# Nanobody contacts on a Spirochaetota carrier domain

This site poses a mixed chemical problem. Isoleucines on a largely helical surface lie among glutamates, aspartates and basic residues, so a binder must cover hydrocarbon while accommodating the charges beside it. The target was a carrier domain-containing protein from Spirochaetota, possibly a single domain of it, and the binder was a nanobody.

Target sequence: MNPSEKDIEQFIIIRDIISKVTKINKDEIMINSRLYEELKVDPFYSAEIKLLIEEAFHVAINDIEVMNVANIRDIIEIVNEYLQSPDSDFD

Starting nanobody: QVQLVESGGGVVQPGRSLRLSCAASGSLSDVYVMGWYRQAPGKQRELVASIDSVFDITNYADSVKGRFTISRDNSKNTMYLQMNSLKPEDTAVYYCYAKELTPVDLSVLRYTDYWGQGTQVTVSS

Predicted structure:
Amino acid sequence: MNPSEKDIEQFIIIRDIISKVTKINKDEIMINSRLYEELKVDPFYSAEIKLLIEEAFHVAINDIEVMNVANIRDIIEIVNEYLQSPDSDFD
Amino acid sequence: QVQLVESGGGVVQPGRSLRLSCAASGSLSDVYVMGWYRQAPGKQRELVASIDSVFDITNYADSVKGRFTISRDNSKNTMYLQMNSLKPEDTAVYYCYAKELTPVDLSVLRYTDYWGQGTQVTVSS
Repeated sequence: MNPSEKDIEQFIIIRDIISKVTKINKDEIMINSRLYEELKVDPFYSAEIKLLIEEAFHVAINDIEVMNVANIRDIIEIVNEYLQSPDSDFD
Repeated sequence: QVQLVESGGGVVQPGRSLRLSCAASGSLSDVYVMGWYRQAPGKQRELVASIDSVFDITNYADSVKGRFTISRDNSKNTMYLQMNSLKPEDTAVYYCYAKELTPVDLSVLRYTDYWGQGTQVTVSS
């Protein structure tokens, strides 16, 4: 599998999670769309989105890392870091 | 469904250029990768160039780097392959290709590949 293809898959999965939770139309959500400033994602949904991403990719993401997420590209970078180091523990 | 129609093939002398076009139609919202493959007589089909719509990353076969350029015009749903400095080794049927990735469930994707019918490129003196 081509590495860019894996990243494309991750984008699709993450975008659809965000769309389902927030009701934002998935066609409005791009890789560099700013989640809070442009898409107006209510931070109230952040915990549910994180949980669903953790479930989808079988990872446990540190809450501090998600505080600085601006877009889906940032989320993909975080997920890939955990997938390459699955036994990392930040608590 | 996705339909792909190639055009722009032909017979040219070595060192000349051609531009291939691939017009895409149908339900394109889940098409994330497009590209060109080629197949010479007696050889396997090989990737020539690809581009994705998420990261805008392009990929080229080593044999065409610096000579071929893939591009797209989203307003026309058309992809192009500019082929410069053509060589006899570039002689092949060129196929437009698209990859659709459709969510089936929250974390499960279905892959569907679409192919054009091909356009012949012949480079001979």

All structures and binding verdicts here came from computation, not experiment. Numbering is sequential along each chain and follows no antibody scheme. Every mutation was in the nanobody, and each variant was built on and compared with the baseline, the best design up to that point.

## CDR2 and the target's N-terminal end

Asp56Gly, in CDR2, was predicted to bind more weakly, so the starting design remained the baseline. Neither residue made a lasting contact with the target, leaving the loss unexplained by the interface. Glycine may have made the loop too flexible.

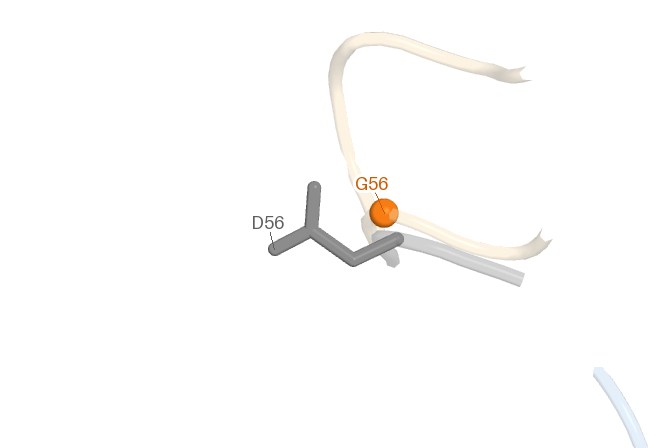
Asp56Gly, with no target residue near enough to draw; close-ups show the old side chain in gray, the new one in orange and target residues in blue. Throughout, dashed lines are the polar contacts of just the one model drawn; some don't hold up in repeat predictions, and the text doesn't count them.

Phe55Tyr in CDR2, together with Ser107Gly in CDR3, was expected to give a stronger binder, and both were carried forward. Tyr55 kept the phenylalanine's packing against target Asp7, Ile8 and Ile31 and also reached Arg73, plausibly helped by the hydroxyl extending its ring. Gly107 only grazed target Ile13 and Ala56, where serine had packed, while neighbouring binder Leu106 gained contact with target Leu52. Either mutation, or both, could have supplied the gain.

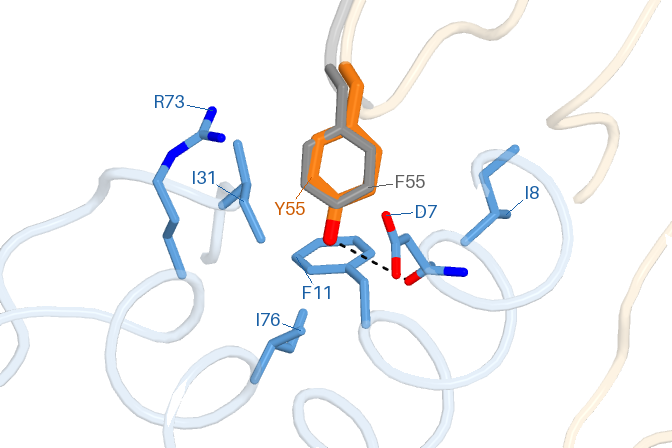
Phe55Tyr with target Asp7, Ile8, Phe11, Ile31, Arg73 and Ile76.

With Asp52Met in CDR2, the nanobody was predicted to bind much more weakly, and the mutation was dropped. Methionine still lay against target Ile8, as aspartate had, and added Ser4. A hydrophobic side chain might seem the natural partner for isoleucine, but the extra contact apparently did not make up for removing the carboxylate.

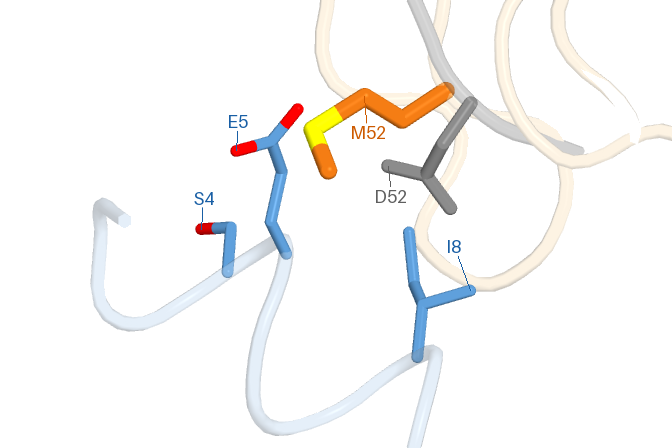
Asp52Met with target Ser4, Glu5 and Ile8.

## Around target Glu5, Ile8 and Glu9

Tyr111Arg in CDR3 was predicted to bind more tightly and became the baseline. Tyrosine had packed against target Glu9 and hydrogen-bonded to it. Arginine kept the packing and formed a salt bridge, which probably suited this acidic patch better than a neutral hydroxyl did. Elsewhere, binder Lys99 gained packing against target Glu5, and binder Val54 lost its contact with target Ile8.

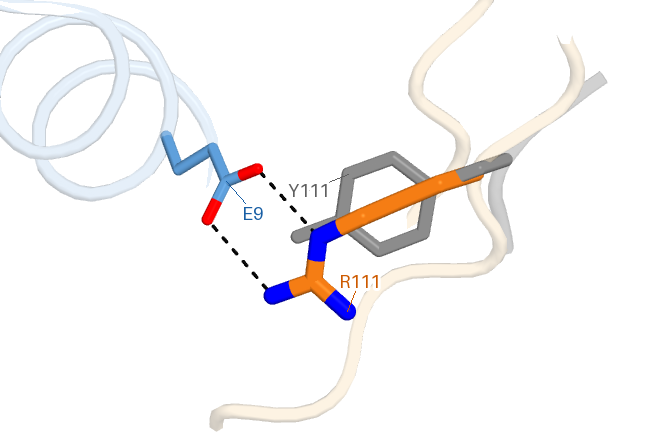
Tyr111Arg with target Glu9.

The Asp52Glu variant was expected to be a stronger binder and was adopted. Glutamate, one methylene longer with the same charge, packed against target Ile8 just as aspartate had. The visible changes were in CDR1. Binder Ser29 gained a backbone hydrogen bond to target Arg15 and a hydrogen bond to Asp27, and binder Asp30 formed a salt bridge with Arg15. Meanwhile, binder Tyr32 let go of target Ile12 and Arg15. The benefit may therefore have come indirectly, through how the nanobody sat on the site.

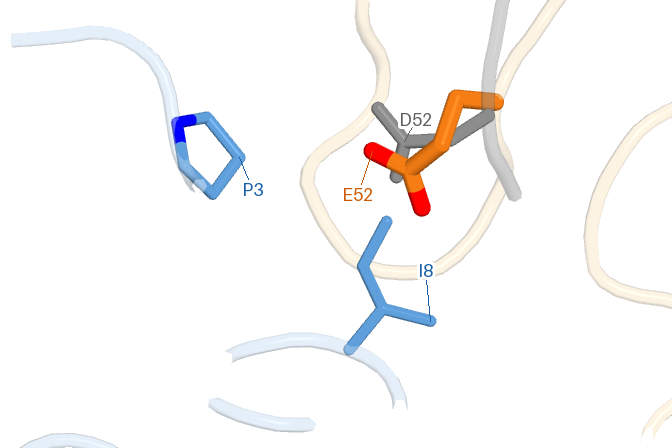
Asp52Glu with target Pro3 and Ile8.

Tyr55Ile was predicted to bind far more weakly and was discarded. In this baseline the tyrosine spanned target Pro3, Ile8 and Ile31, whereas the shorter, branched isoleucine reached only Ile31. CDR1 also reverted: Tyr32 returned to target Ile12 and Arg15, while Ser29 lost its hydrogen bonds and Asp30 its bridge to Arg15. Hydrophobicity alone seemed insufficient without the reach of a ring.

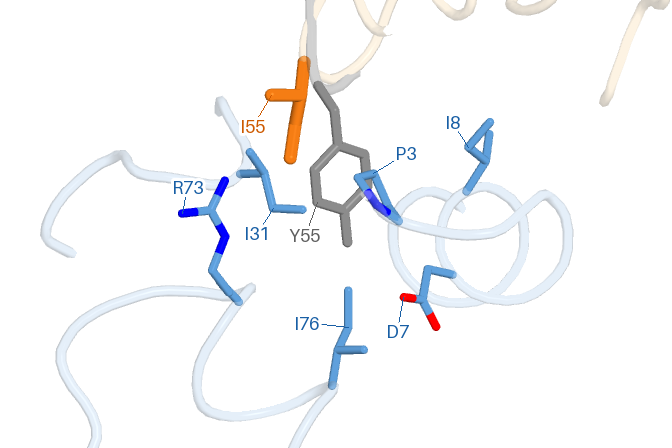
Tyr55Ile with target Pro3, Asp7, Ile8, Ile31, Arg73 and Ile76.

A much weaker binder was expected from Tyr32Ser in CDR1, so tyrosine stayed. It had packed against target Ile8 and hydrogen-bonded to Glu5. Serine also carries a hydroxyl, but it lost that bond and merely brushed Ile8 and Ile12. Binder Tyr55 came away from target Ile8, Leu101 from Glu9, and Arg111 lost a salt bridge it had been making with Glu5. The ring probably helped position several other contacts.

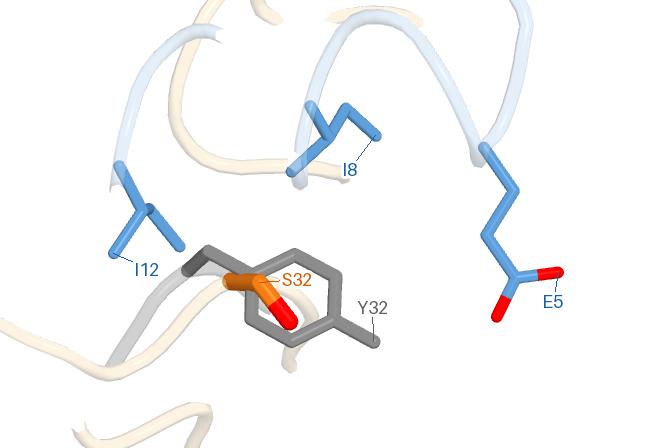
Tyr32Ser with target Glu5, Ile8 and Ile12.

## The polar margins

Asp105Gly in CDR3 left predicted binding essentially unchanged, and the baseline kept its aspartate. Neither residue engaged the target consistently, which fitted a side chain contributing little to the interface.

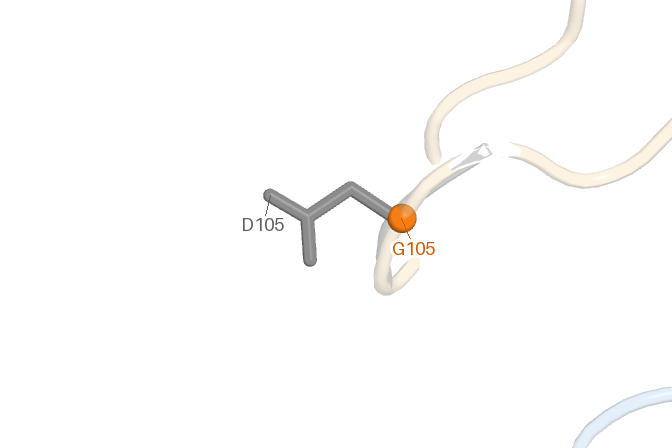
Asp105Gly, with no target residue close enough to be shown.

Asp30Phe in CDR1 was predicted to bind more weakly and was not retained. Aspartate had formed salt bridges with both target Arg15 and Lys26, while phenylalanine only rested against Lys26. A ring can cover the hydrocarbon part of a lysine, but that was apparently a poor exchange for pairing with two positive charges.

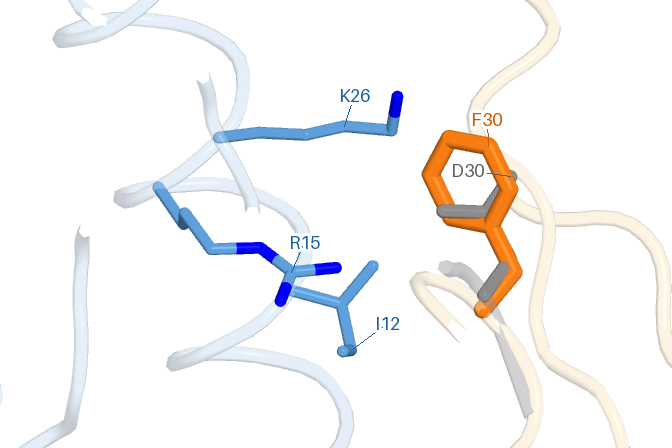
Asp30Phe with target Ile12, Arg15 and Lys26.

Combining Ser29Arg with Glu52Tyr produced a variant expected to be a far weaker binder, and neither was kept. Serine's hydrogen bonds to target Arg15 and Asp27 gave way to a salt bridge with Asp27, plus packing and a backbone hydrogen bond with Lys26. This also put arginine's positive charge close to that lysine's. Tyr52 still touched target Ile8, but binder Asp30 lost its bridge to Arg15 and Val54 lost target Ile31. Charge repulsion, removal of the acid at 52, or both could have been responsible.

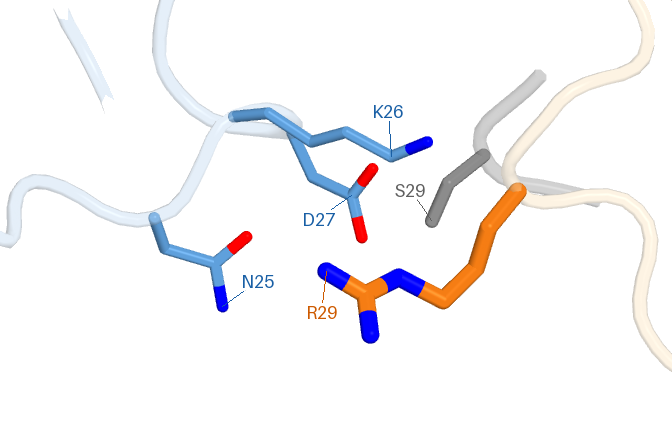
Ser29Arg with target Asn25, Lys26 and Asp27.

## The CDR3 tip and target Ile17, Leu52 and Ala56

Leu106Phe with Gly107Leu was predicted to bind much more weakly, and the baseline stood. Leu106 had nestled against target Ile17, Leu52, Glu55 and Ala56, of which phenylalanine retained only Ala56. Leu107 packed against target Ile13 and Ala56, which glycine had hardly reached. The two larger side chains may have kept the loop from settling into this patch, although their effects could not be separated.

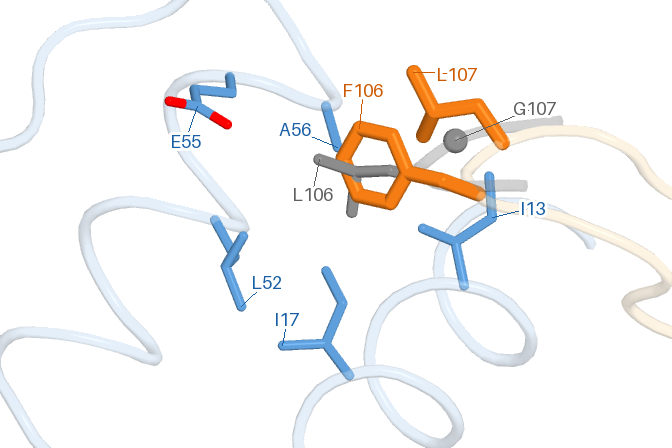
Leu106Phe and Gly107Leu with target Ile13, Ile17, Leu52, Glu55 and Ala56.

Leu106Tyr alone was expected to be a much weaker binder and was set aside. The leucine's packing disappeared, leaving only a glancing contact with target Leu52. With no other mutation involved, this suggested that the patch fitted a branched aliphatic side chain better than a long, flat ring with a polar tip.

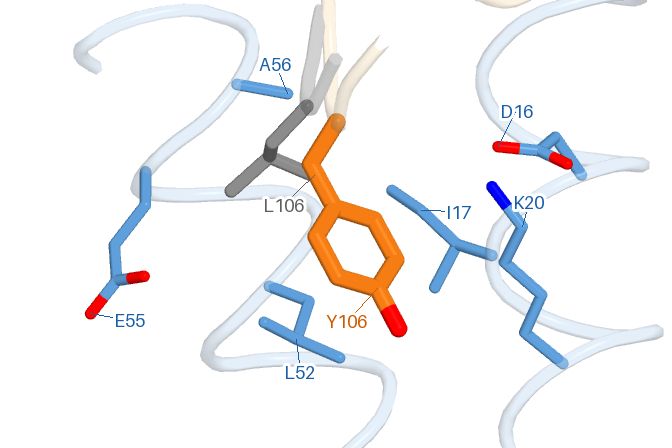
Leu106Tyr with target Asp16, Ile17, Lys20, Leu52, Glu55 and Ala56.

When Leu106Tyr was paired with Gly107Ala, the variant was predicted to bind more weakly than the baseline and was not adopted. Tyr106 only skimmed target Ile17 and Leu52, while alanine's methyl group packed against target Ala56. The loss was smaller than with Leu106Tyr alone, so alanine appeared to compensate in part. It was not tested beside Leu106.

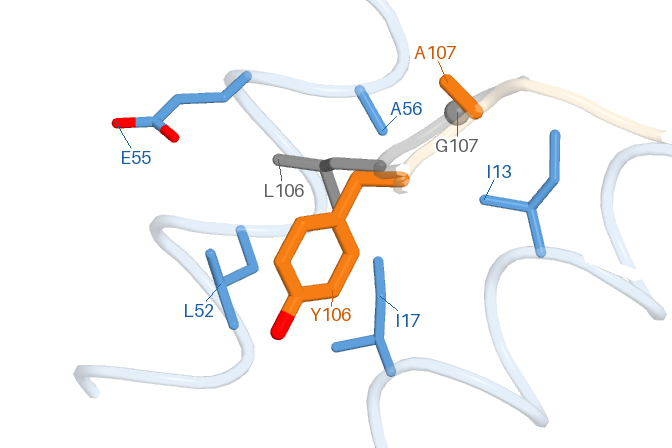
Leu106Tyr and Gly107Ala with target Ile13, Ile17, Leu52, Glu55 and Ala56.

## The helix face carrying target Ile8 and Ile12

Glu52Phe was predicted to bind far more weakly, so glutamate remained. The ring kept target Ile8 and added Pro3, but other contacts broke: binder Asp30 with target Arg15, Tyr32 with Glu5, and Tyr55 with Ile8. Local packing seemed to have come at the expense of the wider fit.

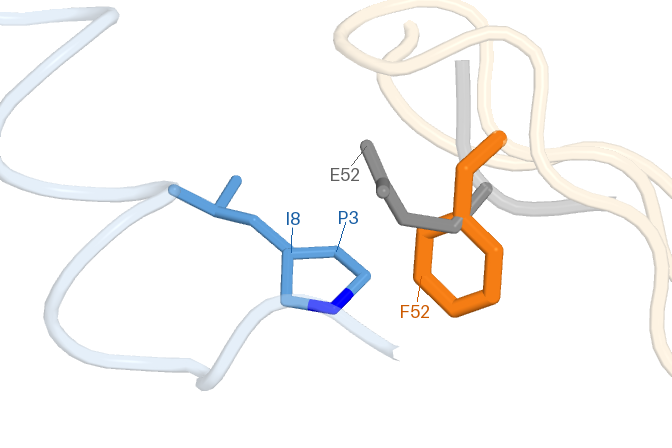
Glu52Phe with target Pro3 and Ile8.

For Glu52Met, the expectation was a much weaker binder, and it was discarded. Methionine packed against target Ile8 as glutamate had, and the only contact lost was between binder Leu106 and target Leu52, which hardly explained so large a drop. Methionine is close to glutamate in size, and every uncharged replacement at 52 had accompanied a large loss. The carboxylate therefore probably mattered, even though it showed no salt bridge to the target.

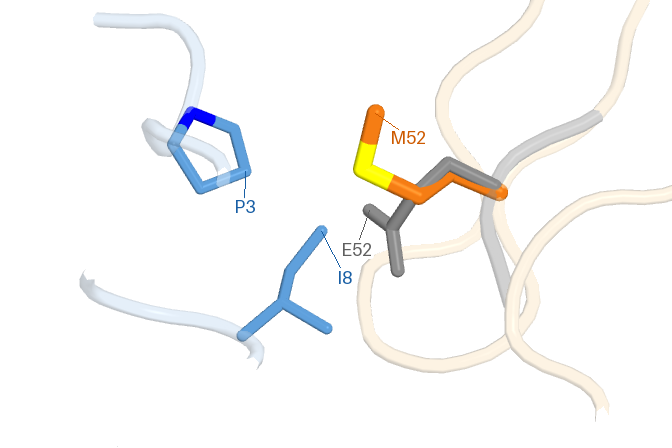
Glu52Met with target Pro3 and Ile8.

Ser29Asn in CDR1 and Leu109Phe in CDR3 were together predicted to bind much more weakly, and neither was carried forward. Asn29 kept the hydrogen bond to target Asp27 but lost the backbone bond to Arg15. Phe109 added target Ile12 to the leucine's contacts with Glu9 and Ile13. Binder Asn59 gained a hydrogen bond to target Asn2, and Leu101 shifted from Glu9 toward Glu5 and Ile8, while Pro103 lost Asp16 and Leu106 lost Ile17. CDR3 may have been displaced, but neither mutation could be singled out.

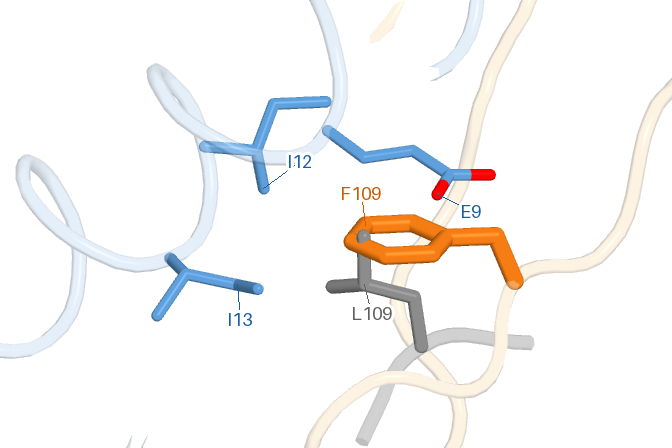
Leu109Phe with target Glu9, Ile12 and Ile13.

The variant carrying Ile57Ser in CDR2 and Leu101Phe in CDR3 was expected to be a weaker binder and left the baseline in place. Both residues at 57 only grazed target Asn2 and Pro3. Phe101 extended the leucine's packing on target Glu9 and Ile12 to Glu5 and Ile8. Binder Lys99 gained contact with Glu5, and Tyr32 with Ile12 and Arg15, but Ser29 lost its hydrogen bonds and Asp30 its bridge to Arg15. That CDR1 rearrangement may have outweighed the extra packing, whichever mutation caused it.

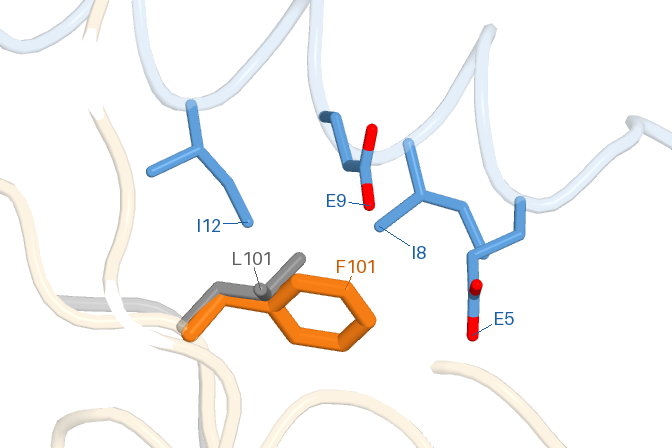
Leu101Phe with target Glu5, Ile8, Glu9 and Ile12.

Asp30Tyr in CDR1 with Pro103Tyr in CDR3 was predicted to bind far more weakly and was dropped. The modelled complex was too uncertain for new contacts to be described. The mutations removed the aspartate that bridged target Arg15 and Lys26 and the proline that lay against Ile12 and Asp16. Losing both a charge partner and a backbone restraint may have unsettled the interface.

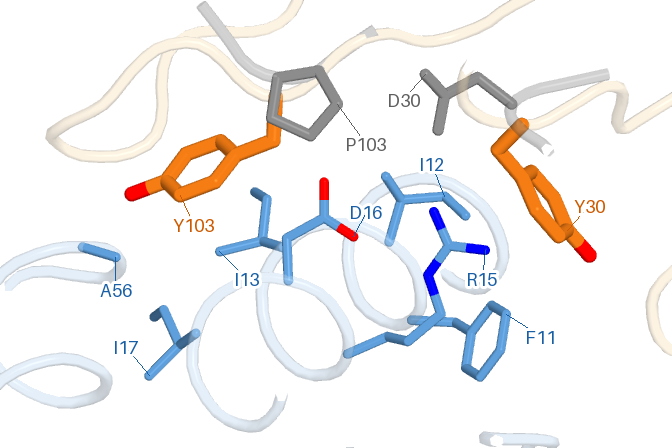
Pro103Tyr and Asp30Tyr with target Phe11, Ile12, Ile13, Arg15, Asp16, Ile17 and Ala56.

## What the site asks of a binder

The best design carried Asp52Glu, Phe55Tyr, Ser107Gly and Tyr111Arg. It was predicted to bind much more tightly than the starting nanobody, with a confidently modelled interface.

Final nanobody: QVQLVESGGGVVQPGRSLRLSCAASGSLSDVYVMGWYRQAPGKQRELVASIESVYDITNYADSVKGRFTISRDNSKNTMYLQMNSLKPEDTAVYYCYAKELTPVDLGVLRRTDYWGQGTQVTVSS

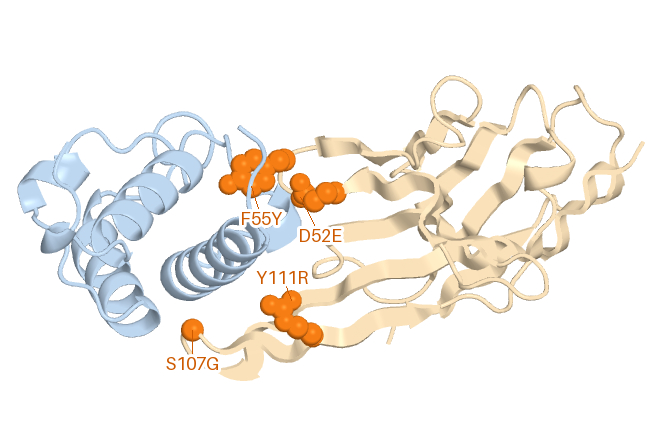
The whole final complex, with the target in pale blue, the binder in pale orange and side chains that differ from the start as orange spheres.

The predictions favored a hydrophobic centre flanked by matched charges. Binder Tyr32, Val54 and Tyr55 gathered around target Ile8, with rings preferred over the smaller replacements tried at 32 and 55. Binder Leu101, Pro103 and Leu109 covered target Ile12 and Ile13, while Leu106 fitted against Ile17, Leu52 and Ala56 with a small residue beside it at 107. At the edges, the preference was for arginine at binder 111 facing target Glu5 and Glu9, and aspartate at 30 facing Arg15 and Lys26, supported by hydrogen bonds from Ser29. Binder position 52 did best with an acid, glutamate ahead of aspartate.

The predictions argued against uncharged residues at binder 52, aromatics at 30 or 106, and glycine at 56. Larger rings at 101, 103 and 109 also appeared in variants expected to bind more weakly, though always alongside a second mutation. Added packing was not favored where it came with the loss of CDR1's polar contacts or the seating of Leu106.